Side-chain substitutions in a minibinder designed against avidin

The target is avian avidin, with the sequence: MSPARSAPGCPPAADMVHATSSLLLLLSLALLAPGHSAKKCLLTGKWINDLGSNMTIGAVNNRGEFSGTYHTAVTATSNDIKESPLYGTQNNINKKTQPTFGFTVNWKFSESTTVFTGQCFIDRNGKEVLKTMWLLRSIVDDINDDWKATRVGINVFTRLRSVKE

The starting design is a minibinder of 85 residues: EDSNYKLVFFKKSDDDRKYNFQFSREKGNRYETYVFFADTDKKEIEIFLADEDGKKLFSVPLEGKTEEEIFERAFELFKKIIESQ

All structures here are predicted, and every change in binding is calculated from them rather than measured.

The first step introduces K18G/L49N into the starting design. Binder K18, on the second strand, rests against target W147, while binder L49, on the fourth, only grazes target R151. The variant ranks far lower, and the model cannot place it reliably on avidin. Lost packing or a destabilized sheet could be responsible, but the effects of the paired substitutions cannot be separated here. The starting design remains the incumbent, the best design so far.

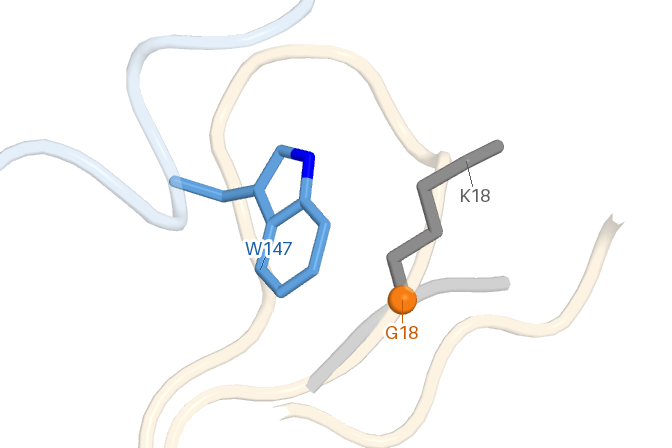
The K18G site, with the variant laid onto the earlier design's pose, showing the old side chain in gray, the new residue in orange and target W147 in blue. These views use one predicted model apiece and draw its polar contacts as dashes; some don't hold up in repeat predictions, and the text doesn't count them.

The second step, F9V, alters a first-strand phenylalanine that lies against target T150 and V152. The calculation strongly disfavors it and yields no dependable binding geometry. Valine is hydrophobic and well suited to strands, but it is probably too short to cover the surface that the ring reaches.

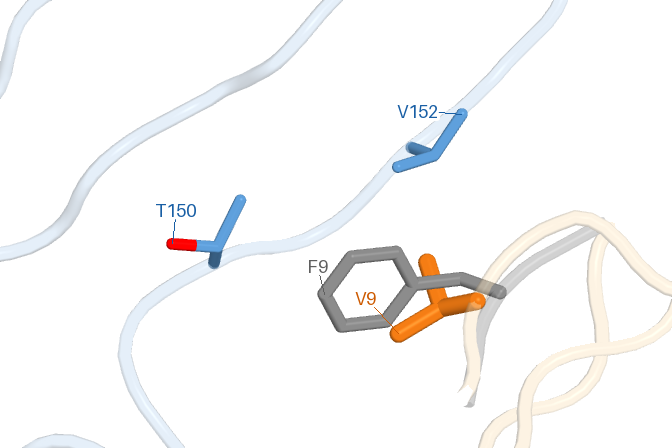
Binder F9V with target T150 and V152.

In the third step, Q22M replaces a second-strand glutamine that hydrogen bonds to the backbone of target T150 and V152 and leans on R151. The substitution is predicted to be damaging, and the binder's placement becomes uncertain. Methionine has a similar length but lacks the amide, which suggests that the exposed target backbone needs a polar partner.

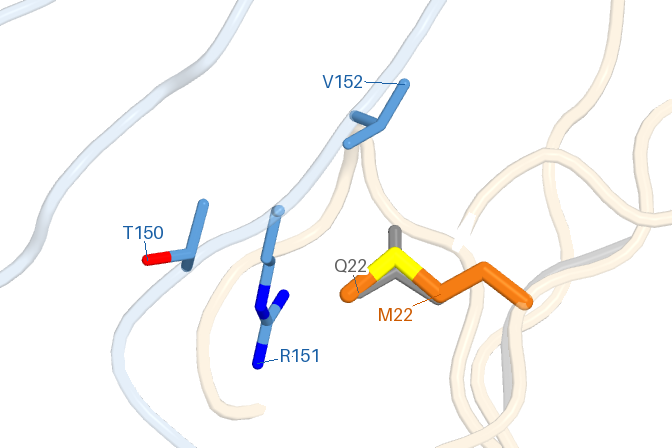
Binder Q22M beside target T150, R151 and V152.

The fourth step is K11A/F37S. On the binder's first strand, K11 forms a salt bridge with target D146 and touches W147; on its third, F37 covers target W147 and K148. The pair ranks lower, with no well-defined complex. Both substitutions remove bulk near the target tryptophan, so either could account for the loss.

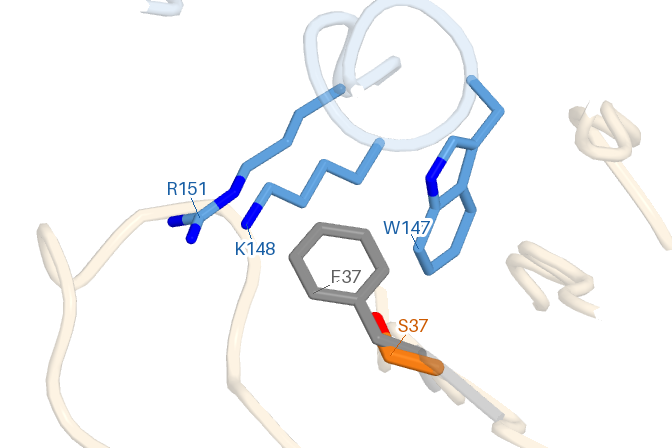
The F37S site with target W147, K148 and R151.

The fifth step, K11Q, changes only the lysine that pairs with target D146 and lies along W147. This variant ranks higher and becomes the incumbent. Glutamine retains the tryptophan contact and exchanges the salt bridge for a hydrogen bond to the same aspartate. A neutral amide may cost less to withdraw from water, although the contacts alone do not establish why it is preferred.

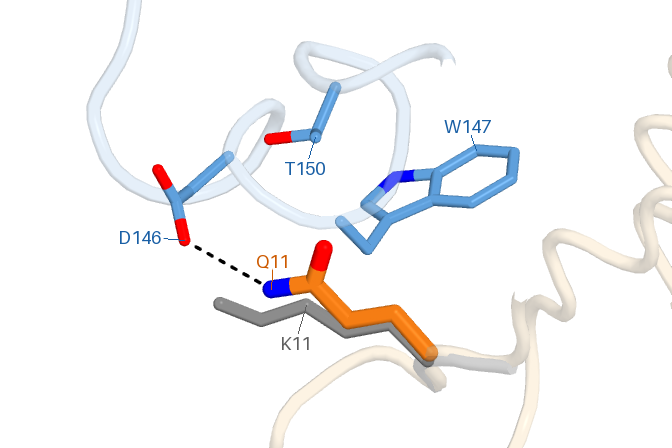
Binder K11Q with target D146, W147 and T150.

In the sixth step, Q11A shortens the new glutamine, the partner of target D146 and W147. By the model, the result is less likely to bind, so the binder keeps Q11. Alanine loses the hydrogen bond and scarcely reaches the tryptophan, suggesting that this position needs both length and a polar tip.

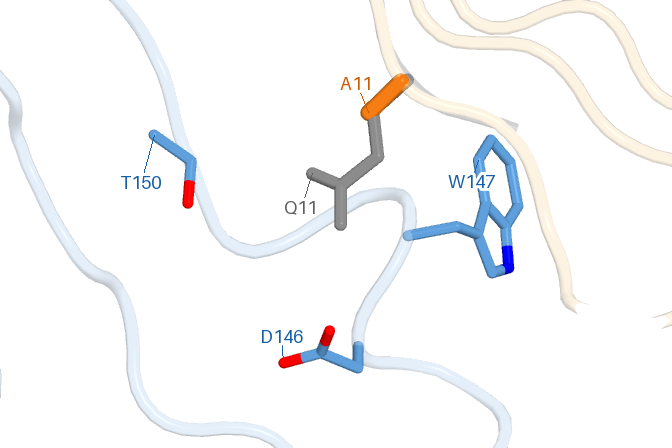
Binder Q11A near target D146, W147 and T150.

The seventh step makes S13Y in a binder loop, where serine sits against target W147. The variant ranks far below the incumbent. No reliable arrangement emerges to explain this, but a plausible inference is that the space beside the tryptophan cannot accommodate a tyrosine ring.

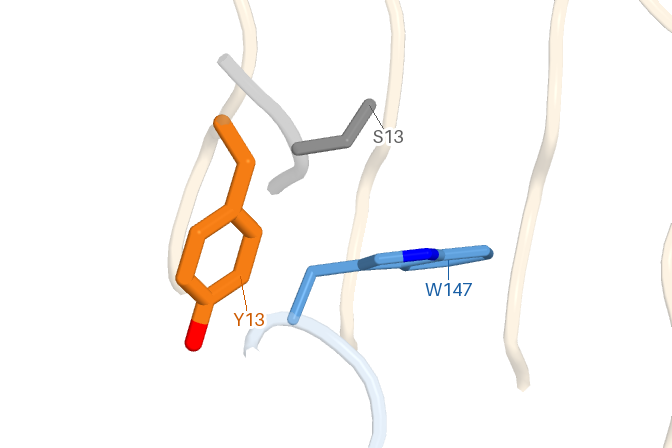
Binder S13Y next to target W147.

The eighth step, N20W, concerns a second-strand asparagine that hydrogen bonds to the backbone of target W147 and T150 and also nestles against W147. It is predicted to be severely damaging, and the model settles on no trustworthy complex. The indole probably both crowds the site and fails to reproduce the amide's hydrogen bonds.

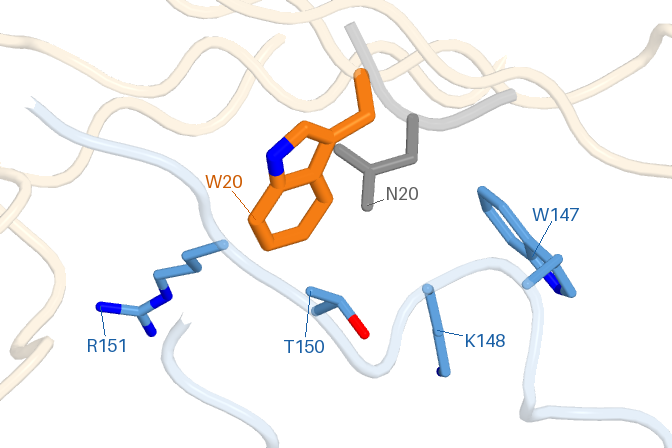
Binder N20W among target W147, K148, T150 and R151.

The ninth step applies K18G alone, removing a side chain that rests on target W147. It is predicted to be tolerated, with no clear gain, and is not carried forward. Glycine makes little contact with the tryptophan, but binder R17 gains a salt bridge to target D145 and a hydrogen bond to the backbone of target N144, which may compensate. This points toward L49N, or the combination, as the problem in the first step, although the background now includes binder Q11.

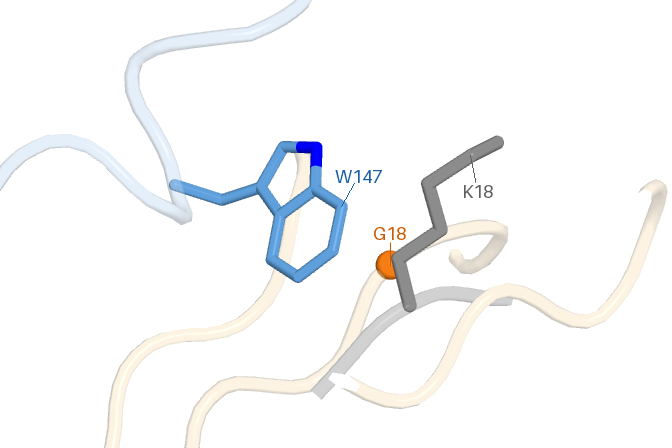
Binder K18G beside target W147.

In the tenth step, F37L replaces the ring lying over target W147 and K148. The ranking is essentially unchanged, and the incumbent stands. Leucine touches the same residues, so a sizeable hydrophobic side chain appears sufficient here, whether or not it is aromatic.

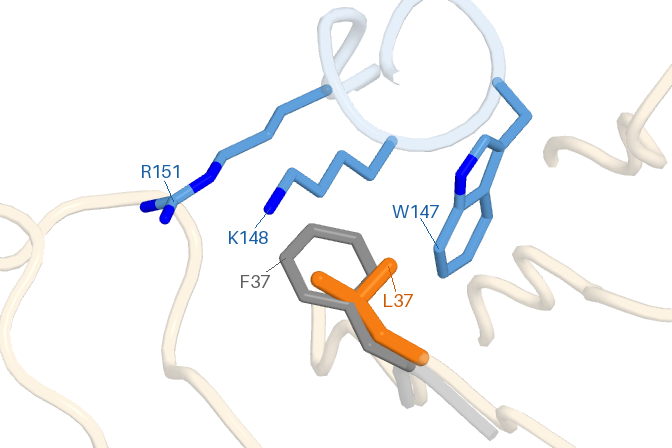
Binder F37L with target W147, K148 and R151.

The eleventh step is Y31V, on the third strand. The tyrosine contacts target I154 and V156, and its backbone hydrogen bonds to target D50. The calculation disfavors the substitution. Valine retains only the I154 contact, and even the backbone bond disappears, suggesting that the larger side chain helps hold this stretch of strand against avidin.

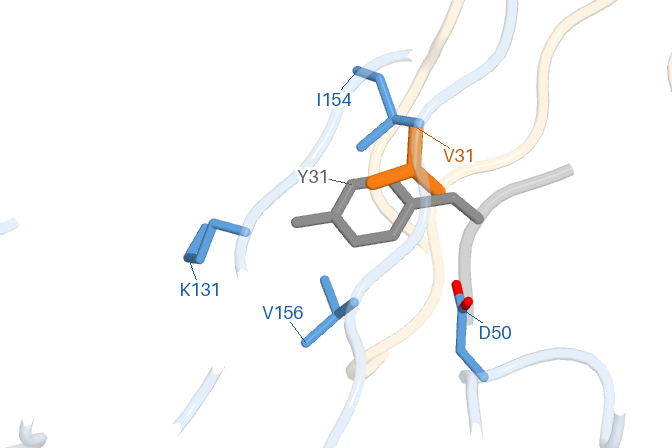
Binder Y31V with target D50, I154 and V156.

The twelfth step, N20Q, lengthens by one methylene the amide side chain that bonds to the backbone of target W147 and T150. The variant ranks far lower and cannot be positioned with confidence. Since both glutamine and tryptophan fare badly, the site seems to require the particular reach of asparagine, and polarity alone is insufficient.

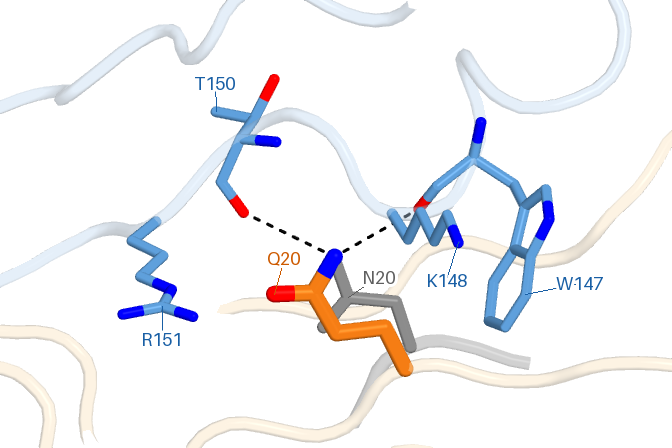
Binder N20Q among target W147, K148, T150 and R151.

In the thirteenth step, V8L enlarges a first-strand valine that touches target V152. The calculation strongly favors this variant, which becomes the incumbent, carrying L8 and Q11. Leucine keeps the original contact and extends to target G153 and I154. The gain probably comes from burying more of this nonpolar stretch of avidin strand.

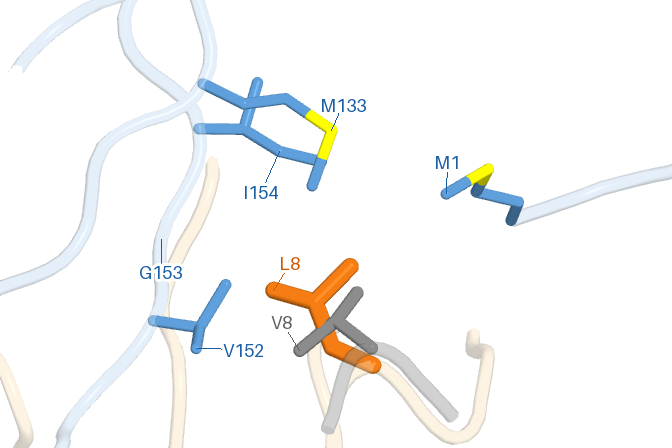
Binder V8L with target M133, V152, G153 and I154.

The fourteenth step combines F9W/L49K. Binder F9 lies on target T150 and V152, and in the present incumbent the backbone of binder L49 hydrogen bonds to target R151. The pair ranks lower. Tryptophan keeps the phenylalanine's partners, whereas lysine only brushes R151. Binder D51 gains contact with target L51, and the backbone of binder E52 bonds to R151, but binder T33 loses its bond to the target V152 backbone and binder A50 leaves R151. Either the larger ring or repulsion between lysine and arginine might cause this rearrangement.

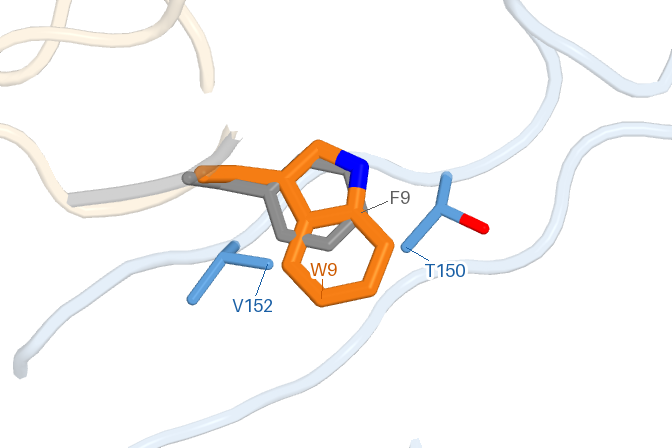
The F9W site with target T150 and V152.

The fifteenth step is K6A/E52N. Binder K6, on the first strand, has marginal contact with target I154, while binder E52, in a loop, hydrogen bonds to target Y70 and rests on W107. Together the substitutions are predicted to be tolerated, leaving the incumbent in place. Neither new residue holds a persistent contact, although binder T33 now presses against target V152. The lost interactions may contribute little, or the new packing may offset them.

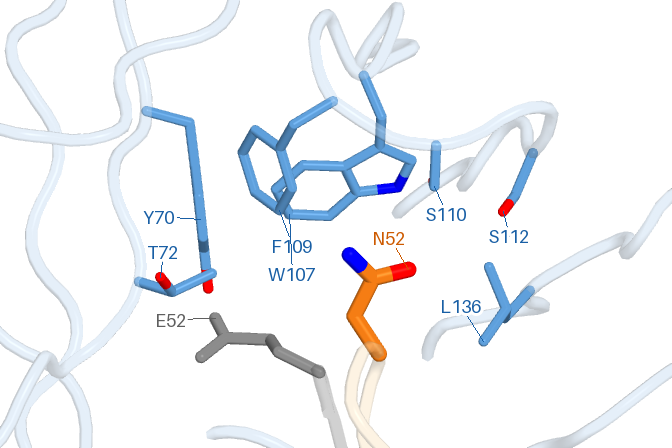
The E52N site with target Y70, T72 and W107.

In the sixteenth step, D53M replaces a loop aspartate that has no consistent contact with avidin. The model finds the variant less likely to bind. Methionine reaches target F109, but binder T33 loses its bond to the target V152 backbone, and binder L49 and A50 lose, respectively, their hydrogen bond and packing with target R151. The new peripheral contact appears to come at the expense of the central fit.

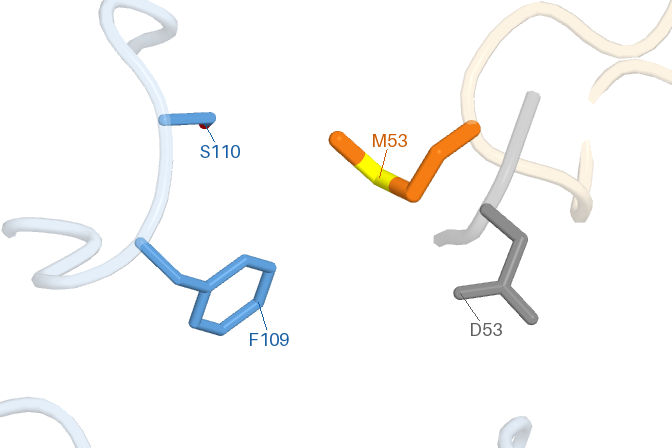
Binder D53M near target F109 and S110.

The seventeenth step introduces F37L/F48E. Binder F37 covers target W147 and K148, and binder F48, on the fourth strand, lies against target R151. The pair is predicted to be advantageous, and both substitutions enter the incumbent. Leucine preserves the earlier contacts, while glutamate forms a salt bridge with R151. Binder E52 also gains a hydrogen bond to target N49 and packing against Y70, whereas R151 loses its contact with binder V35 and its bond to the binder L49 backbone. Because F37L alone is neutral in an earlier background, the charge pairing is the likelier source of the gain.

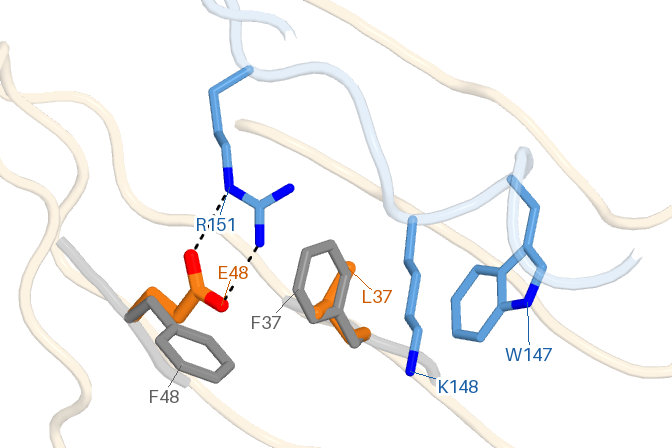
Binder F37L/F48E with target W147, K148 and R151.

The eighteenth step is Q11K/E52Q. Binder Q11 bonds to target D146 and touches W147; binder E52 bonds to target N49 and Y70 and lies against Y70 and W107. The variant ranks about level with the incumbent and is not adopted. Lysine restores the salt bridge to D146 and keeps the W147 contact, while the new glutamine retains only W107. The earlier preference for glutamine at binder position 11 may therefore depend on context, or the substitutions may offset each other.

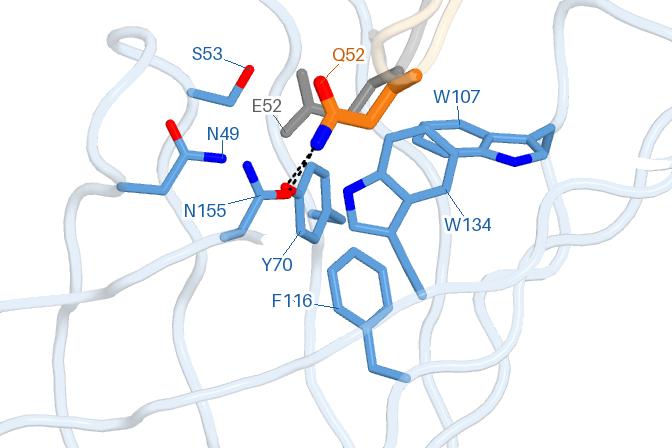
The E52Q site with target N49, Y70 and W107.

The best design overall is that of the seventeenth step, carrying V8L/K11Q/F37L/F48E. It ranks far higher than the starting design, and its interface is predicted with confidence. Its sequence is: EDSNYKLLFFQKSDDDRKYNFQFSREKGNRYETYVFLADTDKKEIEIELADEDGKKLFSVPLEGKTEEEIFERAFELFKKIIESQ

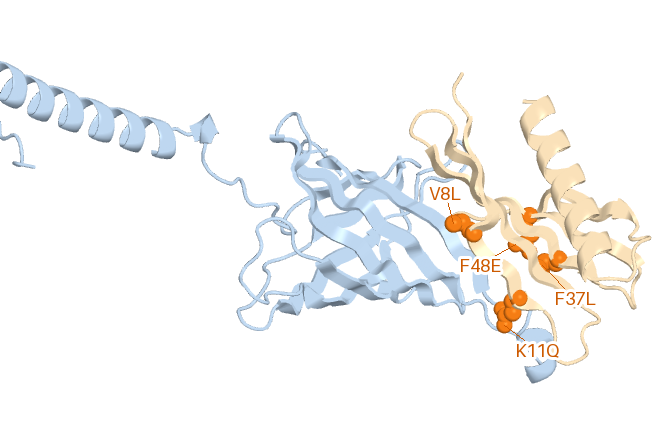
The whole final complex, with avidin in pale blue, the binder in pale orange and the side chains that differ from the start as orange spheres.

Taken together, the predictions favor a binder sheet that follows the changing chemistry of avidin from D146 to V156. Against the target backbone at W147, T150 and V152, they favor precisely placed amides, with asparagine at binder position 20 and glutamine at 22. Over the largely nonpolar surface around target V152, I154 and V156, they favor hydrophobic side chains with more reach than valine: leucine at binder position 8, phenylalanine at 9 and tyrosine at 31. Around target W147, the preferred binder has a small residue at 13, phenylalanine or leucine at 37, and a long hydrogen bond donor at 11 that also reaches target D146. Target R151 appears best met by glutamate at binder position 48.

Binder positions 6, 18 and 52 seem more permissive. The calculations argue against enlarging positions 13 or 20, removing the amide at 22, shortening 9, 11 or 31, and adding peripheral contacts that loosen the binder's modelled hold on target R151 and V152.